# A minibinder against a Wzt carbohydrate-binding domain

Target sequence: MLRIGSPIQVFKFNPDAASFGKGGAHLTDVEFFDEHGAPLAWVVGGEQVTLRVSVYAEMSLSSPIIGFQIRDKLGQTLFGDNTFLSYCDNPVYCDSGSTISADFTFLMPMLPGGDYSVSAAVAEGTQENHVQLHWMHEALVFKSEASSVSTGLIGIPMLDIALNARSAHADEQTPQ

Starting binder sequence: MVTDKMLDDDEFLKDFYNEPESMFTGGGPGNILWDDLTEEEKKEFREKAKKYFKKLNEYLSEKN

In silico complex, binder last:
Amino acid sequence: MLRIGSPIQVFKFNPDAASFGKGGAHLTDVEFFDEHGAPLAWVVGGEQVTLRVSVYAEMSLSSPIIGFQIRDKLGQTLFGDNTFLSYCDNPVYCDSGSTISADFTFLMPMLPGGDYSVSAAVAEGTQENHVQLHWMHEALVFKSEASSVSTGLIGIPMLDIALNARSAHADEQTPQ
Amino acid sequence: MVTDKMLDDDEFLKDFYNEPESMFTGGGPGNILWDDLTEEEKKEFREKAKKYFKKLNEYLSEKN
Repeated sequence: MLRIGSPIQVFKFNPDAASFGKGGAHLTDVEFFDEHGAPLAWVVGGEQVTLRVSVYAEMSLSSPIIGFQIRDKLGQTLFGDNTFLSYCDNPVYCDSGSTISADFTFLMPMLPGGDYSVSAAVAEGTQENHVQLHWMHEALVFKSEASSVSTGLIGIPMLDIALNARSAHADEQTPQ
Repeated sequence: MVTDKMLDDDEFLKDFYNEPESMFTGGGPGNILWDDLTEEEKKEFREKAKKYFKKLNEYLSEKN
């Protein structure tokens, strides 16, 4: 039985399942917040959200990079981002035993109704030369209850839609 | 659902192993990709992936 109207659900981190990557850091949480900083209960589309990816460092990290991807039910990647370009010139140092997190704030696209997931990763280094320390497939699962249906993989909320017509005789000037 | 049969397909497993690189665009020199792994490392990853997806599939089945 499908779970209709369920809140966002987090895949619980299981120590036996947590072993992708070289180790030295691991993801501890992946969570959506609404524009008021409260945990997001539902995904509708068009709302401002913050996705927080939290990491515990077992070793010191000189240049951590945190990234995510949102995927559909079939596993197709829809979009994602990471912290590299924002911090490549000023890396955030993280001591052993510390936590760090990345907050990605964006307008949630209008997704067709259905199930979606977030995968996330933490790496150490640069975009060109890094080591994947830990990653999780489907760390967070959510359902879109979108009221409008996208005609593609991602629906983009229009800030405006204008329709203009110009007749063959519109060249006449109106004095004013 | 990802099954054990899918995880025995080397092309599928390679795509899965390399997938996190798309989050960081540009797996340049020094990045460890599937083709850089030894056969023993590939075997170890395959077994971890089977264990991971078994738990994930059970989780998803309970939520549906």

The target was a Wzt carbohydrate-binding domain-containing protein from Pseudomonadota, and the binder was a 64-residue helical miniprotein. The site comprised strands bearing target Ile65 to Gln69, Arg71, Ser119 to Ala123 and His130 to Trp135, bordered by loops that included Asn14 to Lys22 and Gln127 to Asn129. All structures and outcomes described here were computed, and none was measured experimentally.

Each step mutated the parent sequence, the best design up to that point. Mutated positions belong to the binder, and their partners are marked as the target's.

## Helix 3 and helix 2

Step 1 introduced Ala49Phe/Tyr59Gln/Lys63Ile into helix 3 of the starting design, which had no reliable binding pose and hence no assignable contacts. The variant ranked lower. It too lacked a dependable pose, leaving the cause unclear.

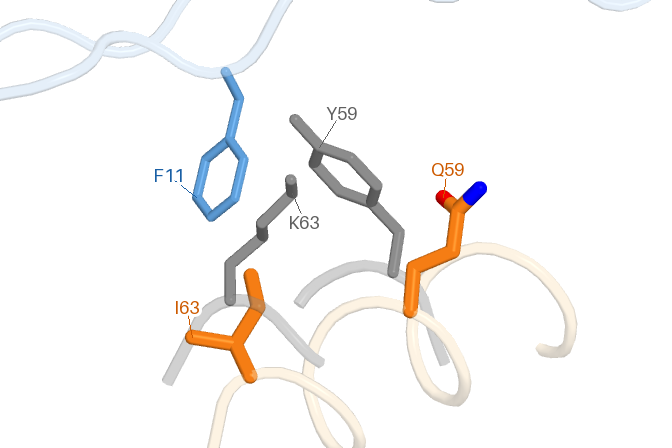
Tyr59Gln/Lys63Ile near target Phe11, with old side chains in gray, new ones in orange and target residues in blue. These views use one predicted model apiece and draw its polar contacts as dashes; the text follows the consensus of the predictions, so the two can differ.

Step 2 made Lys63Arg alone, again with no known contacts for the lysine. Predicted affinity rose, and this became the parent sequence. A defined pose emerged in which Arg63 lay against target Gln9 and hydrogen-bonded to it, perhaps aided by the additional donors of its guanidinium group.

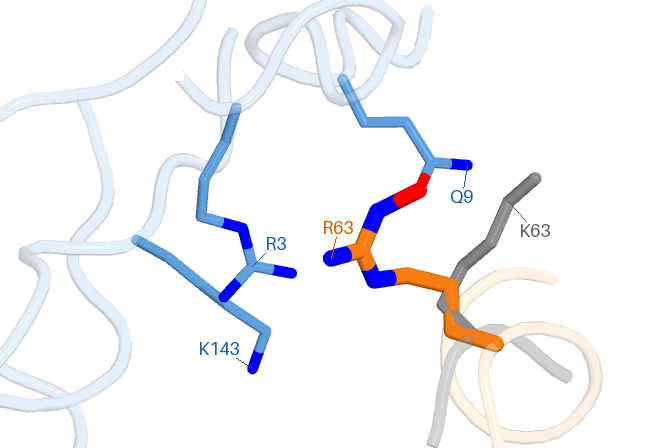
Lys63Arg with target Arg3, Gln9 and Lys143.

In step 3, Pro20Ile replaced a helix 2 proline that rested on target Gln132 and Trp135. Predicted affinity fell sharply. The model could no longer place the binder with confidence, suggesting that the pose relied on proline's shape or rigidity in this particular sequence.

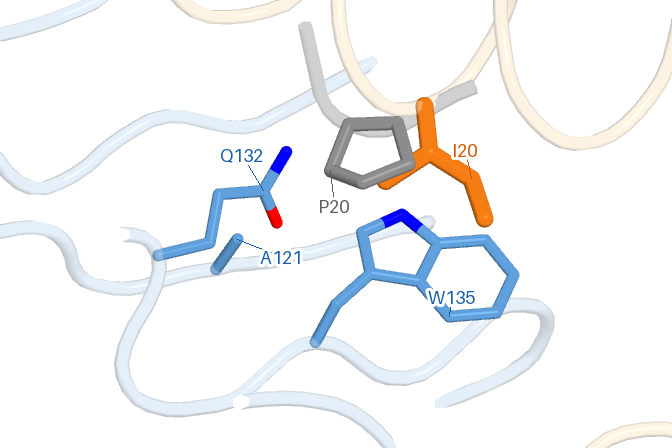
Pro20Ile with target Ala121, Gln132 and Trp135.

Step 4 tested Tyr52Thr/Leu56Ile. Tyr52 had contacted target Phe13, Pro15, Phe20 and His137, also hydrogen-bonding to the His137 backbone, while Leu56 had met target Phe11, Phe13 and Glu138. The pair was predicted to bind worse, and the pose became uncertain. Losing a broad ring may have mattered, as may placing two β-branched residues in a helix.

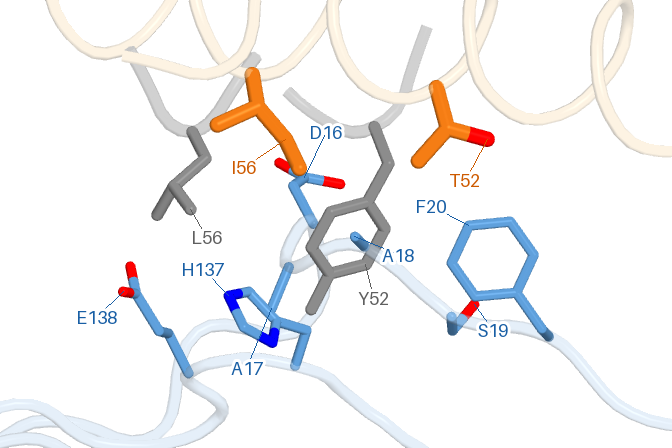
Tyr52Thr/Leu56Ile with target Ala18, Phe20, His137 and Glu138.

Step 5 combined Glu19Arg/Leu60Met. Glu19 had formed a salt bridge with target Arg71 and hydrogen bonds with target Ser119 and His137; Leu60 only grazed target Glu138. The combination was predicted to be very harmful, and no reliable pose remained. Repulsion between Arg19 and target Arg71 was a plausible cause, though it was not tested separately.

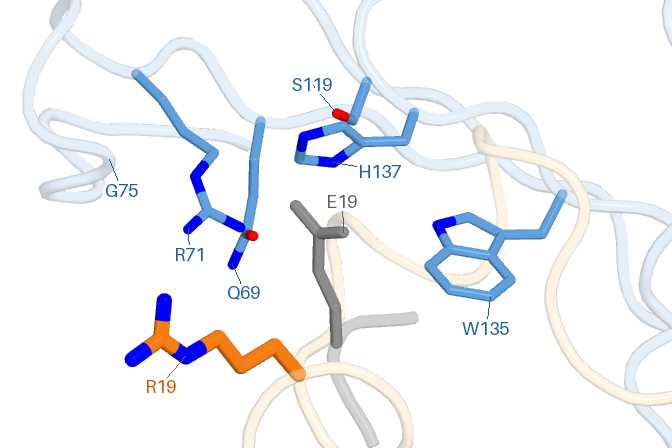
Glu19Arg with target Arg71, Ser119 and His137.

Lys48Met, in step 6, altered a residue that only brushed target Ser19 and Phe20. It ranked far lower and left the binder without a settled position. Such light contacts did not account for so large a loss.

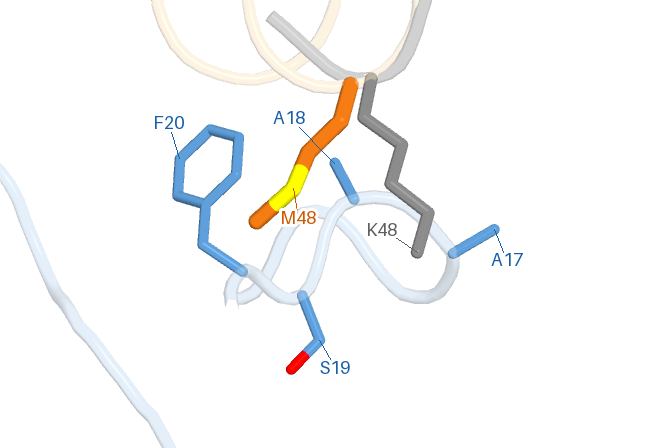
Lys48Met with target Ala18, Ser19 and Phe20.

## The connecting loop and its flanking helices

Step 7 made Gly28Lys/Asn31Ala/Lys55Glu. In the binder's loop, Gly28 had no lasting partner, whereas Asn31 lay against target Asn129 and His130 and hydrogen-bonded to target Glu128 and His130. Lys55 rested on target Phe13. This variant was predicted to bind better and was carried forward. Ala31 lost the asparagine's contacts and Glu55 scarcely reached target Phe13, but Lys28 met target Glu128 and His130, bonding to the latter's backbone. Binder Asp15 also gained a salt bridge with target Arg71. The loop seemed to have exchanged one anchor for another, although no mutation could be credited individually.

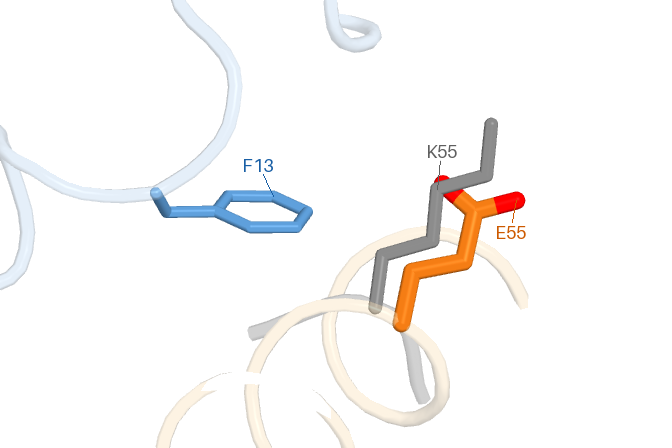
Lys55Glu with target Phe13.

Step 8 introduced Phe16Leu/Ala49Asn/Leu56Ile. Phe16 had contacted target Phe20, Trp135 and His137, Ala49 had touched target Phe20, and Leu56 had lain on target Val10 and Phe13. Predicted affinity dropped steeply, and the pose was no longer trustworthy. Removing a ring from an aromatic cluster while adding a polar amide beside it may have disrupted the packing.

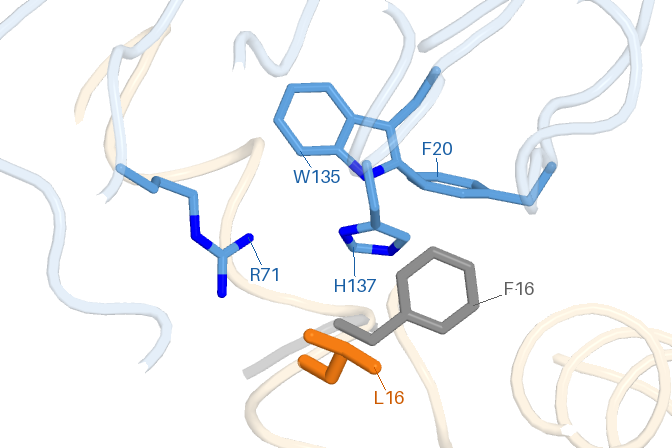
Phe16Leu with target Phe20, Trp135 and His137.

Step 9 brought together Glu19Asp/Pro20Ile/Lys48Met. Glu19 still engaged target Arg71, Ser119 and His137, and Pro20 still sat on target Gln132 and Trp135. Lys48 now lay against target Ala18 and Phe20, with a hydrogen bond to the target Ser19 backbone. The set was predicted to be helpful and became the parent sequence.

The binder shifted. Asp19 retained only the salt bridge to target Arg71, Ile20 added target Phe20 to the proline's partners, and Met48 extended along target Phe20, Gly21 and Lys22. Binder Glu44 gained a salt bridge with target Lys22, while Asp15 lost its own. The new pose apparently let both hydrophobic side chains gather around target Phe20. Each had been strongly unfavorable alone in an earlier parent, so their value probably depended on each other, on Asp19 or on the step 7 mutations.

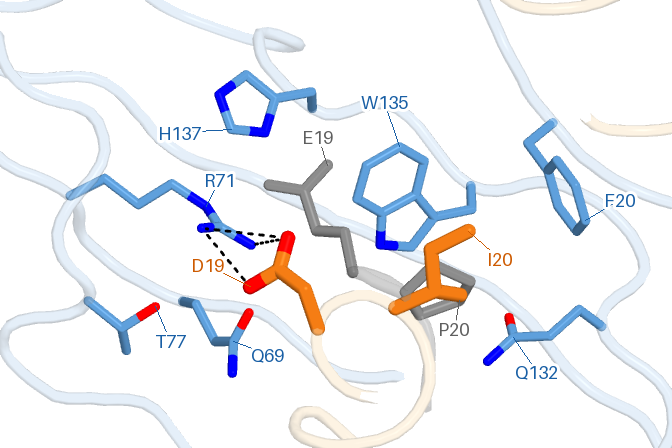
Glu19Asp/Pro20Ile with target Phe20, Arg71, Gln132 and Trp135.

## Around the target's Phe20 loop and the neighboring strands

Step 10 tested Asp19Glu/Ile20Val/Tyr59Ile. Asp19 had paired with target Arg71, Ile20 had covered target Phe20, Gln132 and Trp135, and Tyr59 had hydrogen-bonded to target Asn14 while resting on target Asp16. The variant ranked lower. Glu19 and Val20 kept the same partners, but Ile59 moved to target Ala17 and Ala18 without the hydrogen bond. That loss, or valine's smaller surface, may have been responsible.

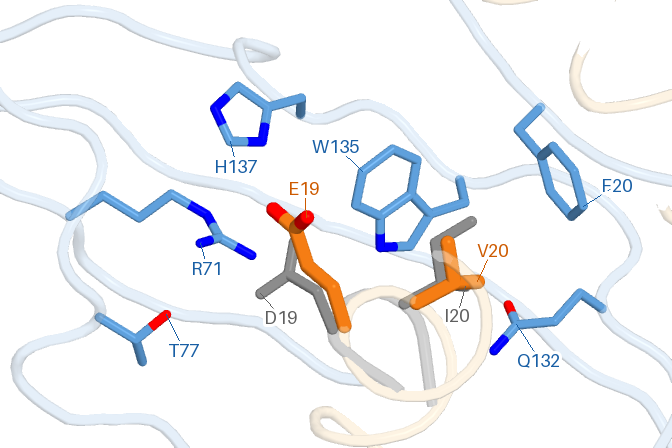
Asp19Glu/Ile20Val with target Phe20, Arg71, Gln132 and Trp135.

In step 11, Met48Asn replaced the side chain spanning target Phe20, Gly21 and Lys22. The mutant was predicted to bind much worse. Asn48 reached only target Phe20, suggesting that this pose needed a longer, less polar side chain to cover the loop.

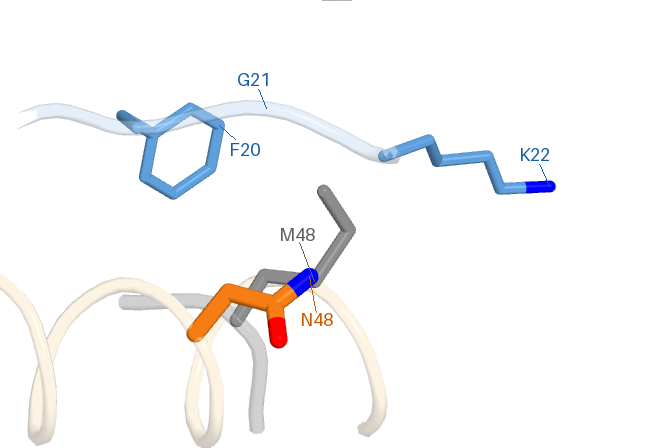
Met48Asn with target Phe20, Gly21 and Lys22.

Step 12 made Lys14Glu/Thr25Ser in helix 2, where Lys14 had no persistent target contact and Thr25 just reached target Gln127. Predicted affinity rose, and both mutations were retained. Glu14 remained free of the target, and Ser25 skimmed target Gln127, Glu128 and His130. Farther away, binder Tyr59 gained contact with target Ala17, and Arg63 formed a salt bridge with target Glu138. Any benefit was probably indirect, since neither new residue made a firm contact.

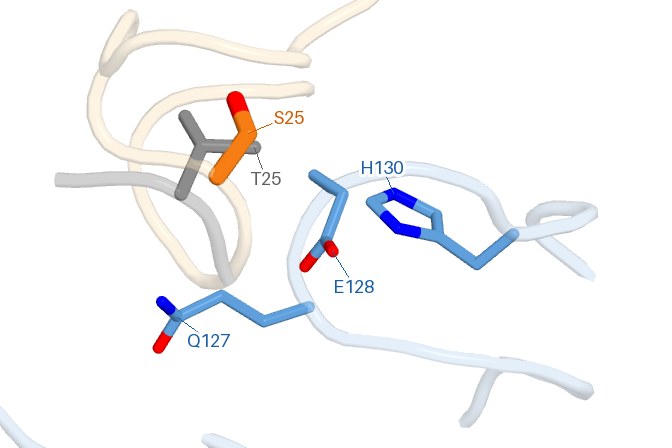
Thr25Ser with target Gln127, Glu128 and His130.

Step 13 combined Phe16Met/Ser22Lys/Met23Glu. Phe16 had rested on target Phe20 and Trp135, and Ser22 had hydrogen-bonded to target Gln69. Met23 had lain across target Gly67 to Gln69 and Ser119 to Ala121, its backbone bonded to target Asn82. The design ranked far lower and had no credible pose. Burying a carboxylate against the strands was likely to be costly, though either of the other mutations could have contributed.

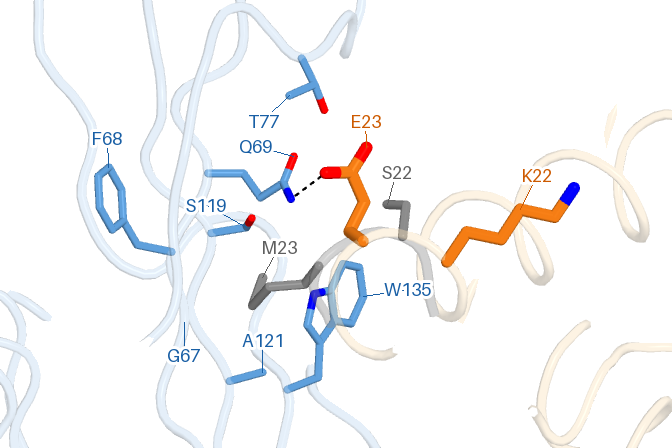
Ser22Lys/Met23Glu with target Gly67, Gln69, Ser119 and Ala121.

Ile32Ala, in step 14, shortened a loop residue in marginal contact with target Glu128 and Asn129. It was predicted to be very harmful. Ala32 made no stable contact, but so small a loss explained little; isoleucine may instead have supported the binder's own loop.

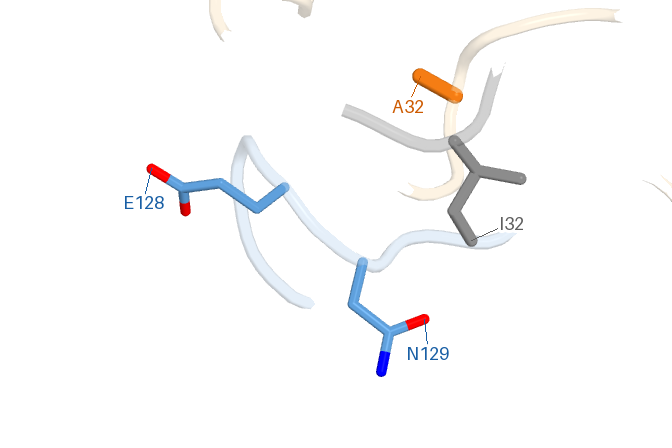
Ile32Ala with target Glu128 and Asn129.

## The faces around target Trp135

Step 15 introduced Phe16Trp/Ile20Val at two positions that both contacted target Phe20 and Trp135, with Ile20 also reaching target Gln132. Predicted affinity fell substantially. The pose moved, Trp16 lay on target His137 instead, and Val20 lost target Gln132. The salt bridge from binder Glu44 to target Lys22 also disappeared. The larger indole may have displaced the helix, although valine's share was unresolved.

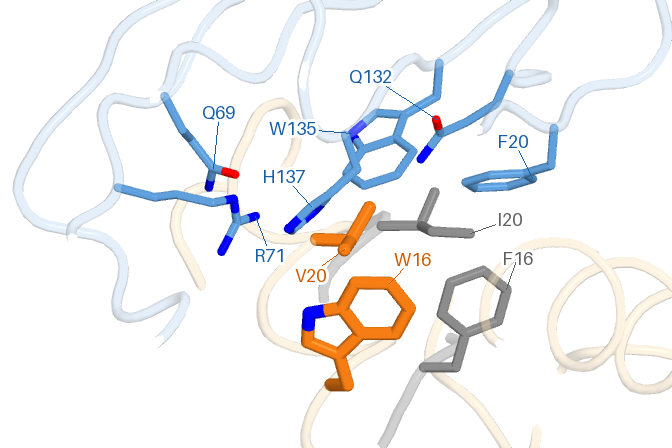
Phe16Trp/Ile20Val with target Phe20, Gln132, Trp135 and His137.

In step 16, Tyr52Phe removed the hydroxyl from a ring lying on target Ala18, Ser19, Phe20 and Trp135. This variant was predicted to bind worse. Phe52 kept those partners and added target His137, while binder Tyr59 lost target Ala17. The contacts gave no clear reason for preferring the hydroxyl.

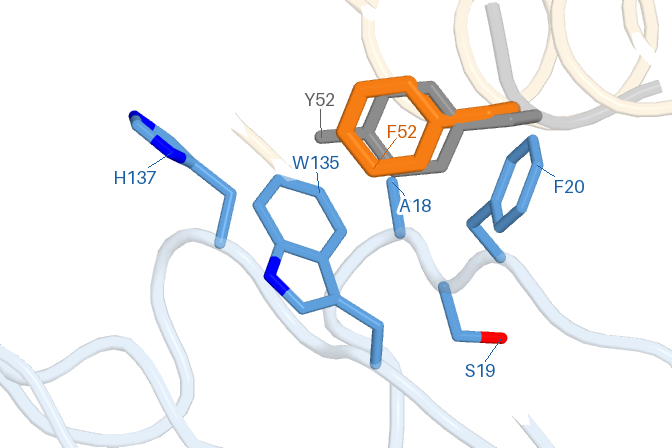
Tyr52Phe with target Ala18, Ser19, Phe20, Trp135 and His137.

Step 17 made Ile20Phe, enlarging the residue seated on target Phe20, Gln132 and Trp135. It ranked far lower. In a shifted pose, the new ring touched only target Trp135, and binder Tyr52, Glu55 and Tyr59 each lost a contact. The ring was probably too bulky for this space, unsettling helix 3 as well.

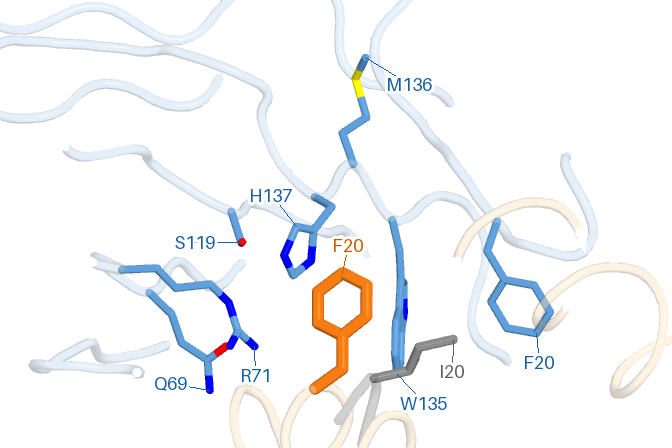
Ile20Phe with target Phe20, Trp135 and His137.

Met23His, in step 18, replaced the side chain stretched over target Gly67 to Gln69 and Ser119 to Ala121. Predicted affinity fell markedly. His23 preserved these contacts, touched target Trp135 and hydrogen-bonded to target Ser119. However, binder Phe24 lost target Ile66, Gly67 and Asn82. The rigid, polar ring seemed to gain its contacts at the expense of its neighbor's packing.

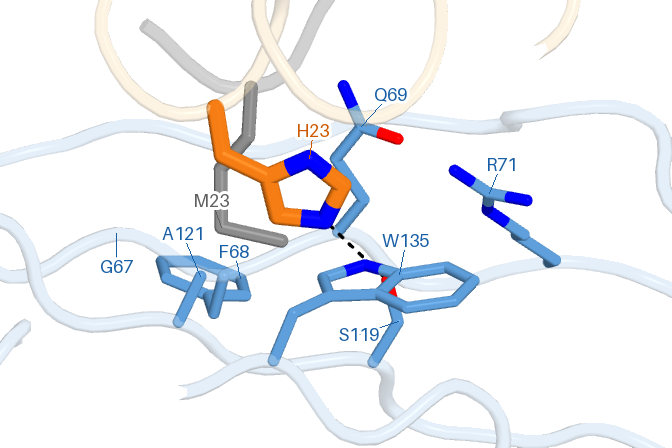
Met23His with target Gly67, Gln69, Ser119, Ala121 and Trp135.

Step 19 tested Asp19Glu/Ser25Thr/Glu55Lys. Asp19 had paired with target Arg71, Ser25 had grazed target Gln127, Glu128 and His130, and Glu55 had touched target Ala18 and hydrogen-bonded to the target Ser19 backbone. These reversions were predicted to bind much worse. Glu19 kept the salt bridge, but Thr25 brushed only target Gln127, Lys55 lost the hydrogen bond, and binder Phe24 lost target His130. Lysine cannot accept a hydrogen bond as glutamate does, which may explain part of the decline.

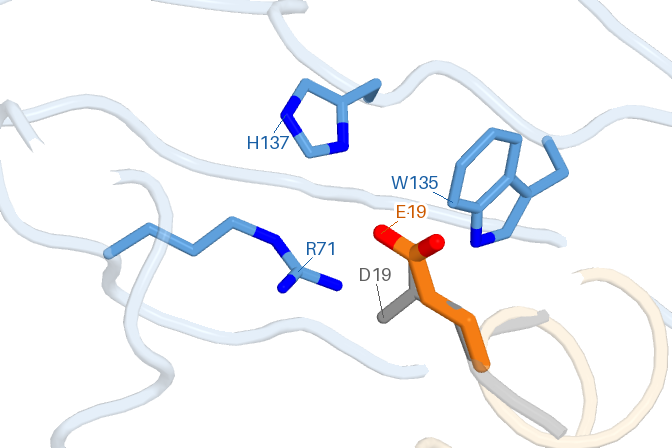
Asp19Glu with target Arg71, Trp135 and His137.

## The interface as a whole

The best design was that of step 12, carrying Lys14Glu/Glu19Asp/Pro20Ile/Thr25Ser/Gly28Lys/Asn31Ala/Lys48Met/Lys55Glu/Lys63Arg. It ranked far higher than the start, and its interface was predicted with confidence.

Final binder sequence: MVTDKMLDDDEFLEDFYNDIESMFSGGKPGAILWDDLTEEEKKEFREMAKKYFKELNEYLSERN

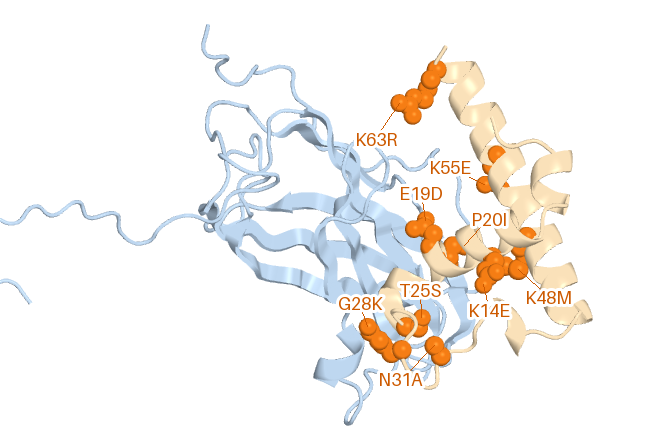
The final complex, with the target in pale blue, the binder in pale orange and side chains that differ from the start as orange spheres.

The predictions favored a closely fitted hydrophobic center. Binder Phe16, Ile20 and Tyr52 covered target Phe20 and Trp135, with Phe45 and Met48 also enclosing target Phe20. In this pose, position 20 suited a medium-sized aliphatic residue, position 48 a long nonpolar one, and position 52 tyrosine over phenylalanine. Against the strands, the model preferred a flexible methionine at 23 beside Phe24, which spread over target Ile65 to Gly67, Asn82, Ala121, Ala123, His130 and Gln132.

The favored rim was polar. Binder Asp19, Glu44 and Arg63 paired with target Arg71, Lys22 and Glu138, respectively. Hydrogen bonds joined binder Glu21 to target His130 and Gln132, Ser22 to target Gln69, Glu55 to the target Ser19 backbone, and Tyr59 to target Asn14. Several of these roles rested on the modelled structure without a separate test.

The predictions argued against a bulky ring at 20, polar replacements for Met23, a short amide at 48 and trimming Ile32. Combinations that replaced Phe16 or put a positive charge opposite target Arg71 also ranked far lower. These preferences depended on the surrounding sequence, and an added contact was no assurance of higher predicted affinity.